Student: The target is a YbjN domain-containing protein from Chloroflexota: MEEPEYAPELDPEHEQAAGWRGFSTLGLFLEEDGWYPQRVDDRPAYRMHYQGANVDIRCLAQIKLEQEQLLIYAYAPMKVPEDKRQLVAEYLTRANYGLHIGNFELDFNDGEVRFKSSLDFEDETLTFIWIRNTIYPSVHLMNRYFPGLMMVMYGEKTPAEAITVIEQ

The starting design is a 77-residue minibinder: MSKFDDFKDFENTEEGKKFFEEEDERNAKKFLKFLRENKDELTEKKKKESREFFEKTFPKAAELYKEDLDKILKDKN

The two are predicted to dock like this:
């Protein structure tokens, strides 16, 4: 007799059962909220996308099983050219200051820009409301600040001017 | 390599290439909108950089929307 697919969240004695239950809840939320998630191989992670008014955003939602954490990454759809990375770093630092949930990150090695939002649910039950409140800041803030990123890279505004325009 | 590279392997698959081409076309249209809204403020240097960026980042869209881009970035006579 062969067991069906792997379902560690159903075994309360499984070492990472709470993390896998969080992953199951994440998947259910993403399907029910209409994200059309795509599983990343056999990992506790989903790819999805968000069509914002200003930018289409690819997203990664993942569970850190051992740590019982939800991590959300929302990616800008281009990399920053090397000669613009210092200006973008200032812009993103100004955008980050005062954010309540999450932050922008710039990889200086390749110019990738992303927003990271996370939630620690250790010893708690991950719920749809917690997942929603972690995911949506990442995509809303990437969408909100993306035009200012374009102003700094390809417009005529300084980082401070761009922030003033975005945050008015 | 870190687990933060999750999209890099997918980008090289046929499924990933199609996914990002569709995303790229939608973002190309939004970039054209940005350019239309800001064109009167752009220097010639920034117009050149914007064209190079558009062509490098959205190569299929650059062919499709070449006339739109040319109209937006055209110098005044």
């Amino acid at each position: 007799m062969e067991e069906p697919e792997y379902a560690p969240e159903l075994d309360p004695e499984h070492e990472q059962a709470a993390g896998w239950r969080g992953f199951s809840t994440l998947g259910l939320f993403l399907e029910e909220d209409g994200w059309y998630p795509q599983r990343v191989d056999d990992r506790p992670a989903y790819r999805m996308h968000y069509q914002g008014a200003n930018v289409d955003i690819r997203c990664l939602a993942q569970i850190k099983l051992e740590q019982e954490q939800l991590l959300i990454y929302a990616y800008a759809p281009m990399k920053v050219p090397e000669d613009k990375r210092q200006l973008v770093a200032e812009y993103l630092t100004r955008a980050n200051y005062g954010l309540h949930i999450g932050n922008f990150e710039l990889d200086f090695n390749d110019g990738e820009v992303r927003f990271k939002s996370s939630l620690d649910f250790e010893d708690e039950t991950l719920t749809f409301i917690w997942i929603r409140n972690t995911i949506y800041p990442s995509v809303h803030l990437m969408n909100r600040y993306f035009p200012g990123l374009m102003m700094v890279m390809y417009g005529e505004k300084t980082p401070a001017e761009a922030i003033t325009v975005i945050e008015q | 390599m870190s687990k933060f590279d999750d999209f890099k392997d997918f980008e090289n698959t046929e499924e990933g290439k199609k996914f990002f081409e569709e995303e790229d076309e939608r973002n190309a249209k939004k970039f054209l909108k940005f350019l239309r809204e800001n064109k009167d403020e752009l220097t010639e240097k920034k117009k050149k950089e914007s064209r190079e960026f558009f062509e490098k980042t959205f190569p299929k869209a650059a062919e499709l929307y070449k006339e739109d881009l040319d109209k937006i970035l055209k110098d005044k006579n």

What does the site look like?

Tutor: The target's strands present R47, H49, D56, R58 and Y75, with Q38, P77 and M78 in loops. Its helices contribute K84 and a largely hydrophobic patch of F146, P147, M150 and Y154. Every structure and outcome here comes from computation, with nothing measured at the bench.

Student: Round one is F7S+E23R. The binder's F7, in helix 1, rests against target R47, R58, L60 and Y75. Its E23, in helix 2, hydrogen-bonds to the R58 backbone.

Tutor: Predicted binding is far weaker, and no reliable pose emerges. Losing the ring and placing a positive charge near R58 could both hurt. The start remains the incumbent, the best design so far, on which each round builds.

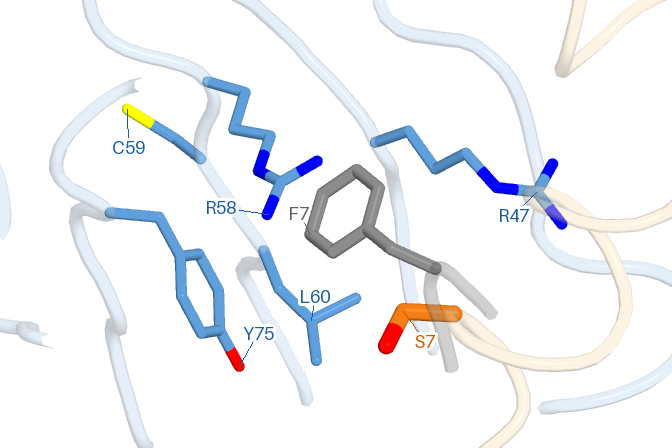
F7S overlaid on the earlier pose near target R47, R58 and Y75, with the old side chain gray, the new orange and target residues blue. In every panel, a dashed line is a polar contact in that particular model; the description keeps to bonds found in a majority of the models.

Student: What about F7W+F10Y? Also in helix 1, F10 touches target Q38 and R47.

Tutor: The calculation favors the pair, which becomes the incumbent. W7 lies against target R47, R58 and C59, while Y10 keeps the old partners. A broader ring may suit the flat arginine groups, though neither edit is isolated.

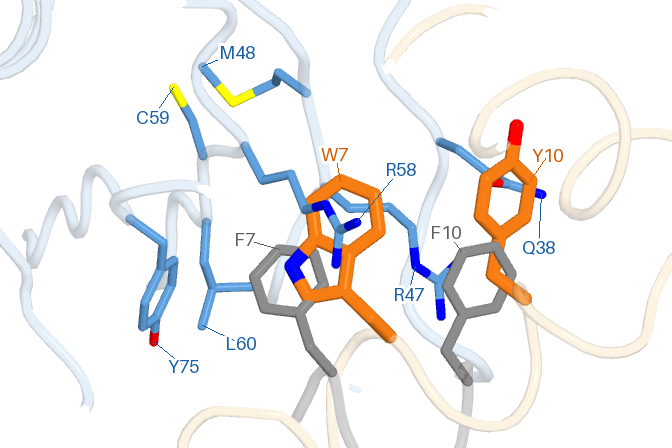
F7W+F10Y beside target Q38, R47, R58 and C59.

Student: Next is N27I+K46F. N27 hydrogen-bonds to the backbone of target D56. K46, in helix 3, bonds to that of G155 and touches Y154.

Tutor: Predicted affinity is much lower, with no dependable placement of the binder. Neither new side chain can form those hydrogen bonds, a plausible cause.

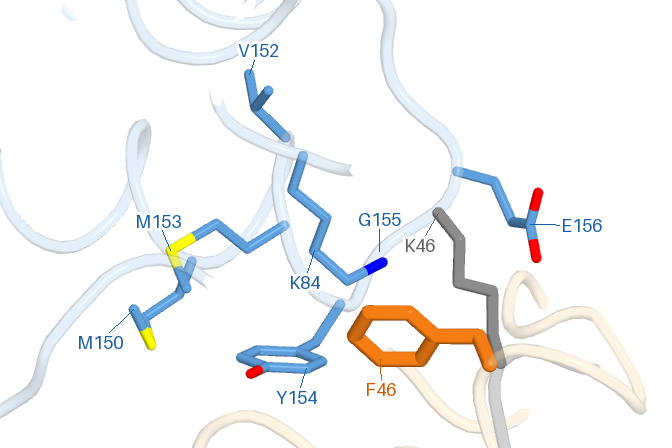
K46F overlaid on the earlier pose near target K84, Y154 and G155.

Student: And F20L+F53R? F20 leans on target R58, and F53 on M78 and Y154.

Tutor: This pair is disfavored by the calculation. L20 still reaches R58. R53 forms a salt bridge with target D83, but leaves M78 and approaches the positive K84. The bridge may not repay the lost hydrophobic contact.

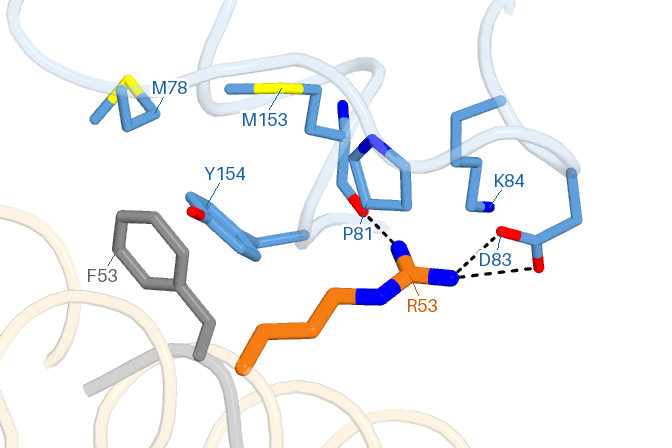
F53R among target M78, D83, K84 and Y154.

Student: Round five is E23Y alone. In the incumbent, E23 has a salt bridge to target R58 and a hydrogen bond to H49.

Tutor: Predicted binding is stronger, so Y23 is carried forward. It lies along target D56, I57, R58 and P77, hydrogen-bonding to R58 and the D56 backbone. A ring with a polar tip apparently offers more here than a complementary charge.

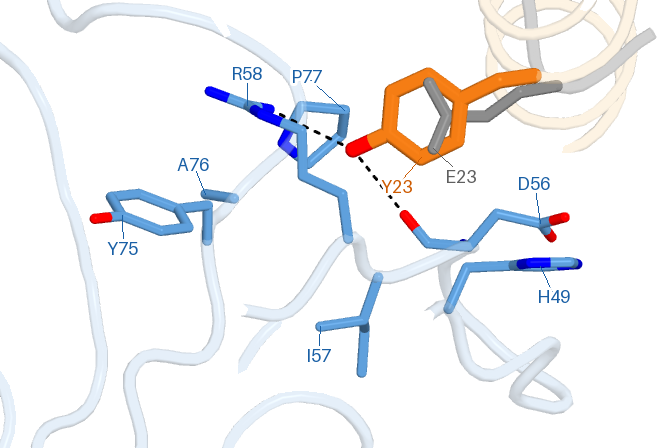
E23Y beside target H49, D56, R58 and P77.

Student: Then Y10R+K30E? Y10 hydrogen-bonds to target Q38 and touches R47. K30, in helix 2, follows the target's G52 to V55 loop and pairs with D56.

Tutor: The calculation strongly disfavors it and settles on no trustworthy pose. Repulsion is possible at both places: R10 with target R47, and E30 with target D56.

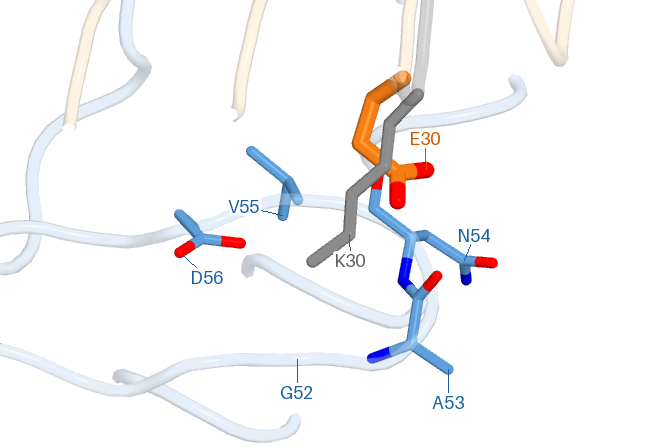
K30E overlaid on the earlier pose near target G52 through D56.

Student: How does F20W fare, at the position touching target R58?

Tutor: Predicted affinity is lower. W20 spreads over target R47, M48, H49 and R58, but the binder shifts and its D6 loses a salt bridge to target R43. The larger ring seems to fit only by disturbing other contacts.

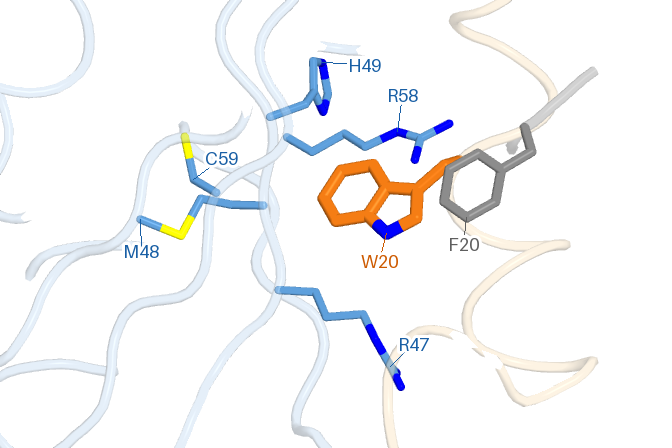
F20W against target R47, H49 and R58.

Student: Round eight is Y23E+K46N, changing the ring beside target R58 and the lysine bonded to target G155.

Tutor: Binding is predicted to be much weaker. E23 regains its salt bridge but gives up target I57 and P77, and N46 loses the G155 bond. Undoing round five probably explains part of the drop, and the shorter N46 may add to it.

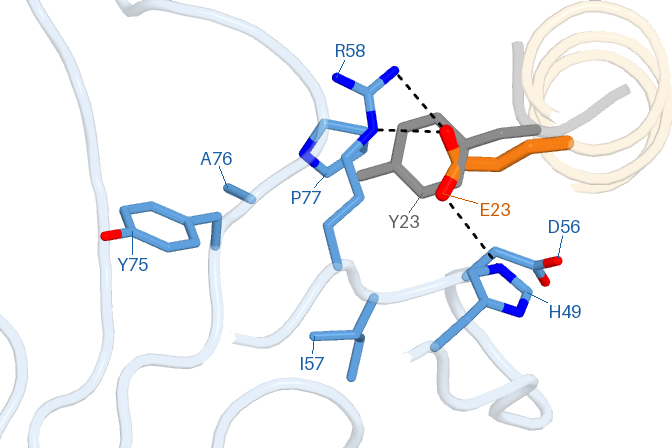
Y23E near target H49, D56, R58 and P77.

Student: What does F20E do next to target R58?

Tutor: It lowers predicted affinity. E20 forms a salt bridge with R58, but the binder's W7, E15 and Y23 lose hydrogen bonds. As at position 23, this arginine seems better served by a suitably sized ring than by an acid.

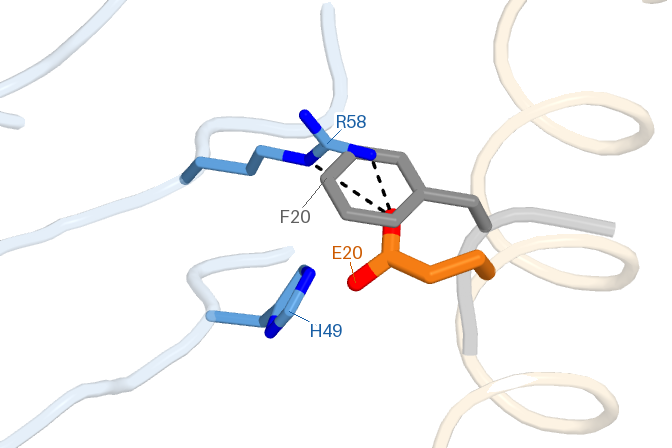
F20E beside target H49 and R58.

Student: Now W7M+K30M. W7 sits by target R47 and R58 and bonds to the C59 backbone, while K30 pairs with target D56.

Tutor: Predicted binding weakens. The pose shifts, with M7 meeting target L60, Q62 and Y73. M30 keeps target N54 and V55 but has no salt bridge. Tryptophan may help hold helix 1 in position, though the two effects are entangled.

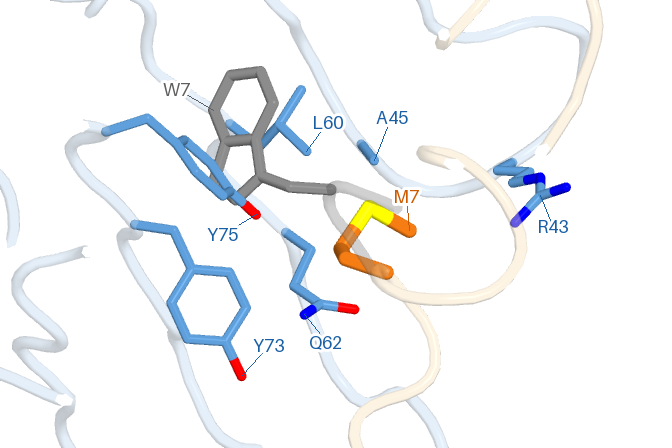
W7M, with the old binder overlaid on the new pose, near target L60, Q62 and Y73.

Student: And F19S+Y23F? F19 touches target H49, and Y23 hydrogen-bonds to target D56 and R58.

Tutor: The calculation disfavors them. S19 only grazes H49, and F23 keeps the ring contacts without the hydrogen bonds. Either loss could be responsible.

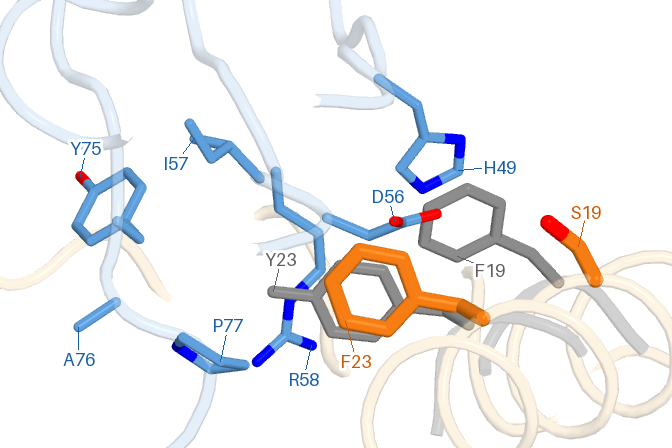
F19S+Y23F around target H49, D56 and R58.

Student: Round twelve is K30F alone. Besides pairing with target D56, K30 bonds to the G52 backbone.

Tutor: Predicted affinity is about unchanged, and the incumbent stays. F30 loses both polar links but still covers target A53, N54 and V55. Contact with that loop may compensate, so the positive charge looks dispensable.

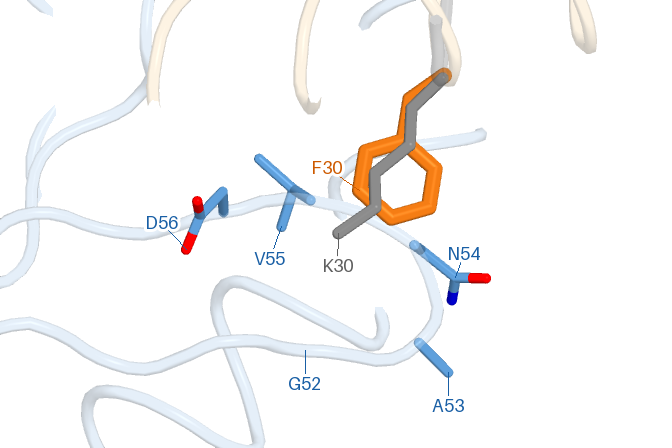
K30F along target G52 through D56.

Student: What about N27H+E49K? N27 bonds to the target's D56 backbone and touches P77. E49, in helix 3, pairs with target K84 and touches Y154.

Tutor: Predicted binding is far weaker, without a credible pose. Histidine may fit poorly, and K49 could repel K84. Both rounds that replace N27 end this way, but each includes another edit.

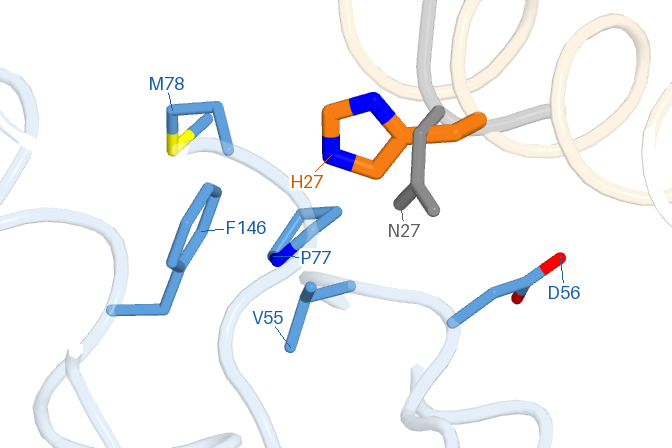
N27H near target V55, D56 and P77.

Student: Next, F34L+S50I. F34, in helix 2, contacts target M150, M151 and Y154. S50, in helix 3, hardly reaches Y154.

Tutor: Predicted affinity is higher, making this the incumbent. L34 moves to target F146 and P147, and I50 settles against Y154. The new hydrophobic contacts seem to outweigh the hydrogen bonds lost between binder T43 and target E156.

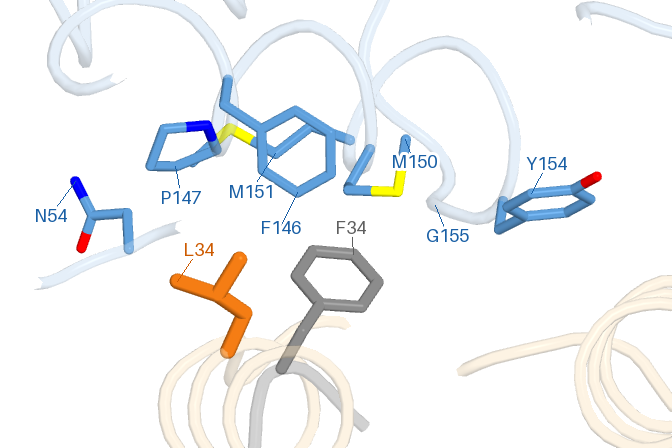
F34L among target F146, P147, M150 and Y154.

Student: Then I50S, which restores serine opposite target Y154 and leaves L34 in place?

Tutor: That is disfavored by the calculation. Serine again makes little contact with Y154, although binder T43 recovers its bonds. This isolates a contribution from I50, probably through covering the tyrosine ring.

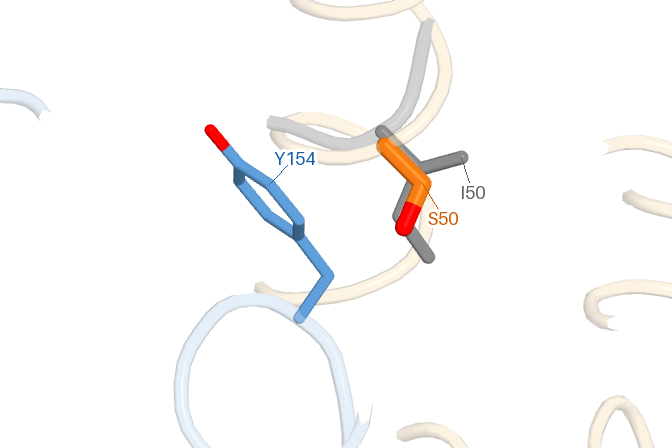
I50S beside target Y154.

Student: Round sixteen is R26L+L34Y. R26, in helix 2, touches target Q51 and pairs with D56. L34 rests on target F146 and P147.

Tutor: Weaker binding is predicted. L26 touches D56 without a salt bridge, and Y34 turns to target M150. The lost charge pair, the bulkier residue at 34, or both may be the cost.

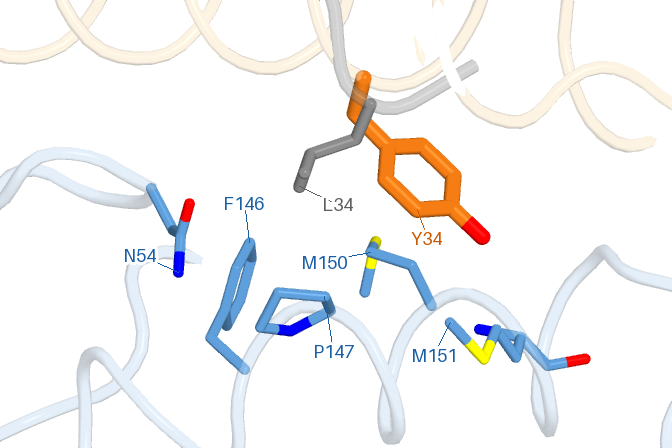
L34Y near target F146, P147 and M150.

Student: And K30F+T57N? K30 still pairs with target D56, and the binder's T57 just brushes target P77 and M78.

Tutor: Predicted affinity drops. F30 lies along target A53 through D56, and N57 meets M78. Since K30F was neutral on the previous incumbent, suspicion falls on T57N, though the contacts offer no clear explanation.

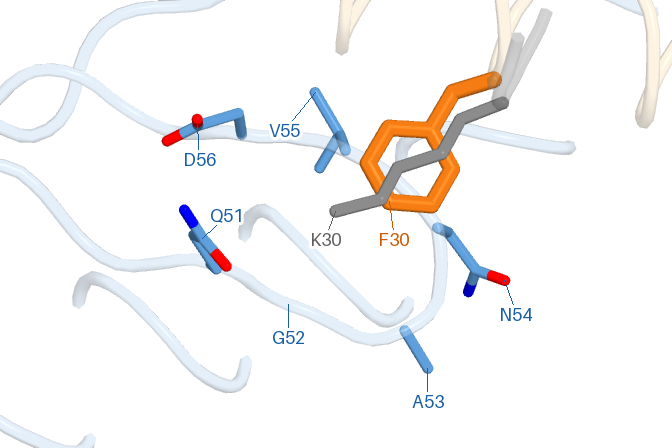
K30F beside target A53, N54, V55 and D56.

Student: What of K30F+K46D? K30 is as before, and K46 touches target Y154 and bonds to G155, close to the positive K84.

Tutor: The calculation heavily disfavors it. F30 stays on the loop, while D46 loses Y154 and G155 and sits by the target's negative E156. Those losses and that repulsion are the likelier cause, given round twelve.

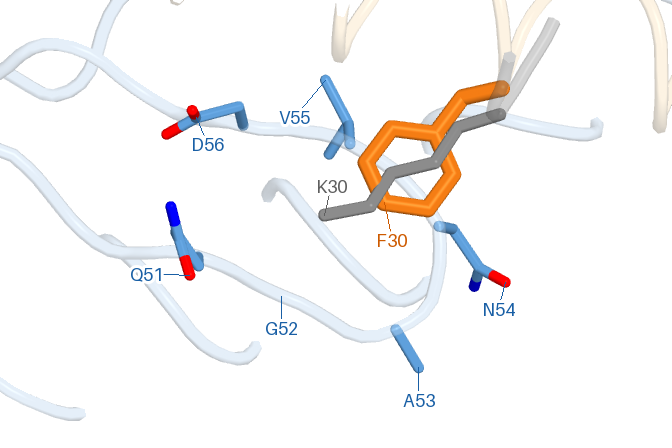
K30F with target Q51 through D56.

Student: Which design comes out best overall?

Tutor: The incumbent from round fourteen, carrying F7W+F10Y+E23Y+F34L+S50I. Its predicted binding is far stronger than the start's, and its interface is modelled with confidence: MSKFDDWKDYENTEEGKKFFEEYDERNAKKFLKLLRENKDELTEKKKKEIREFFEKTFPKAAELYKEDLDKILKDKN

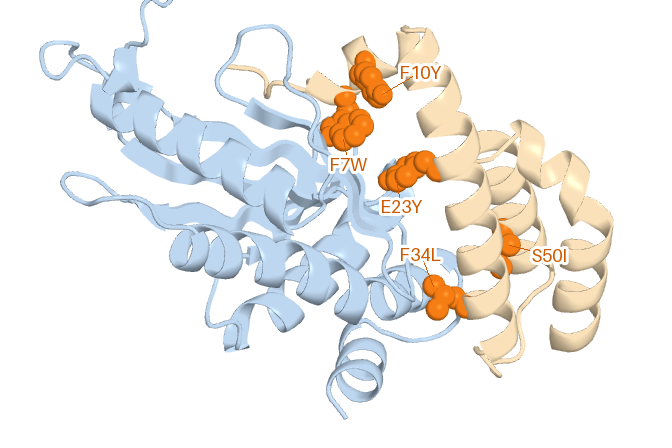
The final complex, with the target pale blue, the binder pale orange and side chains that differ from the start as orange spheres.

Student: So what does this target want from a binder?

Tutor: Around target R47 and R58, the predictions favor aromatic binder residues: W7 and Y10, introduced together, F20, and Y23 with its hydrogen-bonding tip. On the target's helical patch they favor I50 against Y154, accompanied by L34 and F53, whose separate contributions are less certain. The binder's F19, R26, N27, K46 and E49 also look worth keeping, though that evidence comes from paired edits. Position 30 accepts lysine or phenylalanine.

The predictions argue against trading the rings at 20 or 23 for glutamate, even when a salt bridge forms, against tryptophan at 20, and against serine at 50. More tentatively, they disfavor adding acids near target D56 or E156, or bases near target R47, R58 or K84.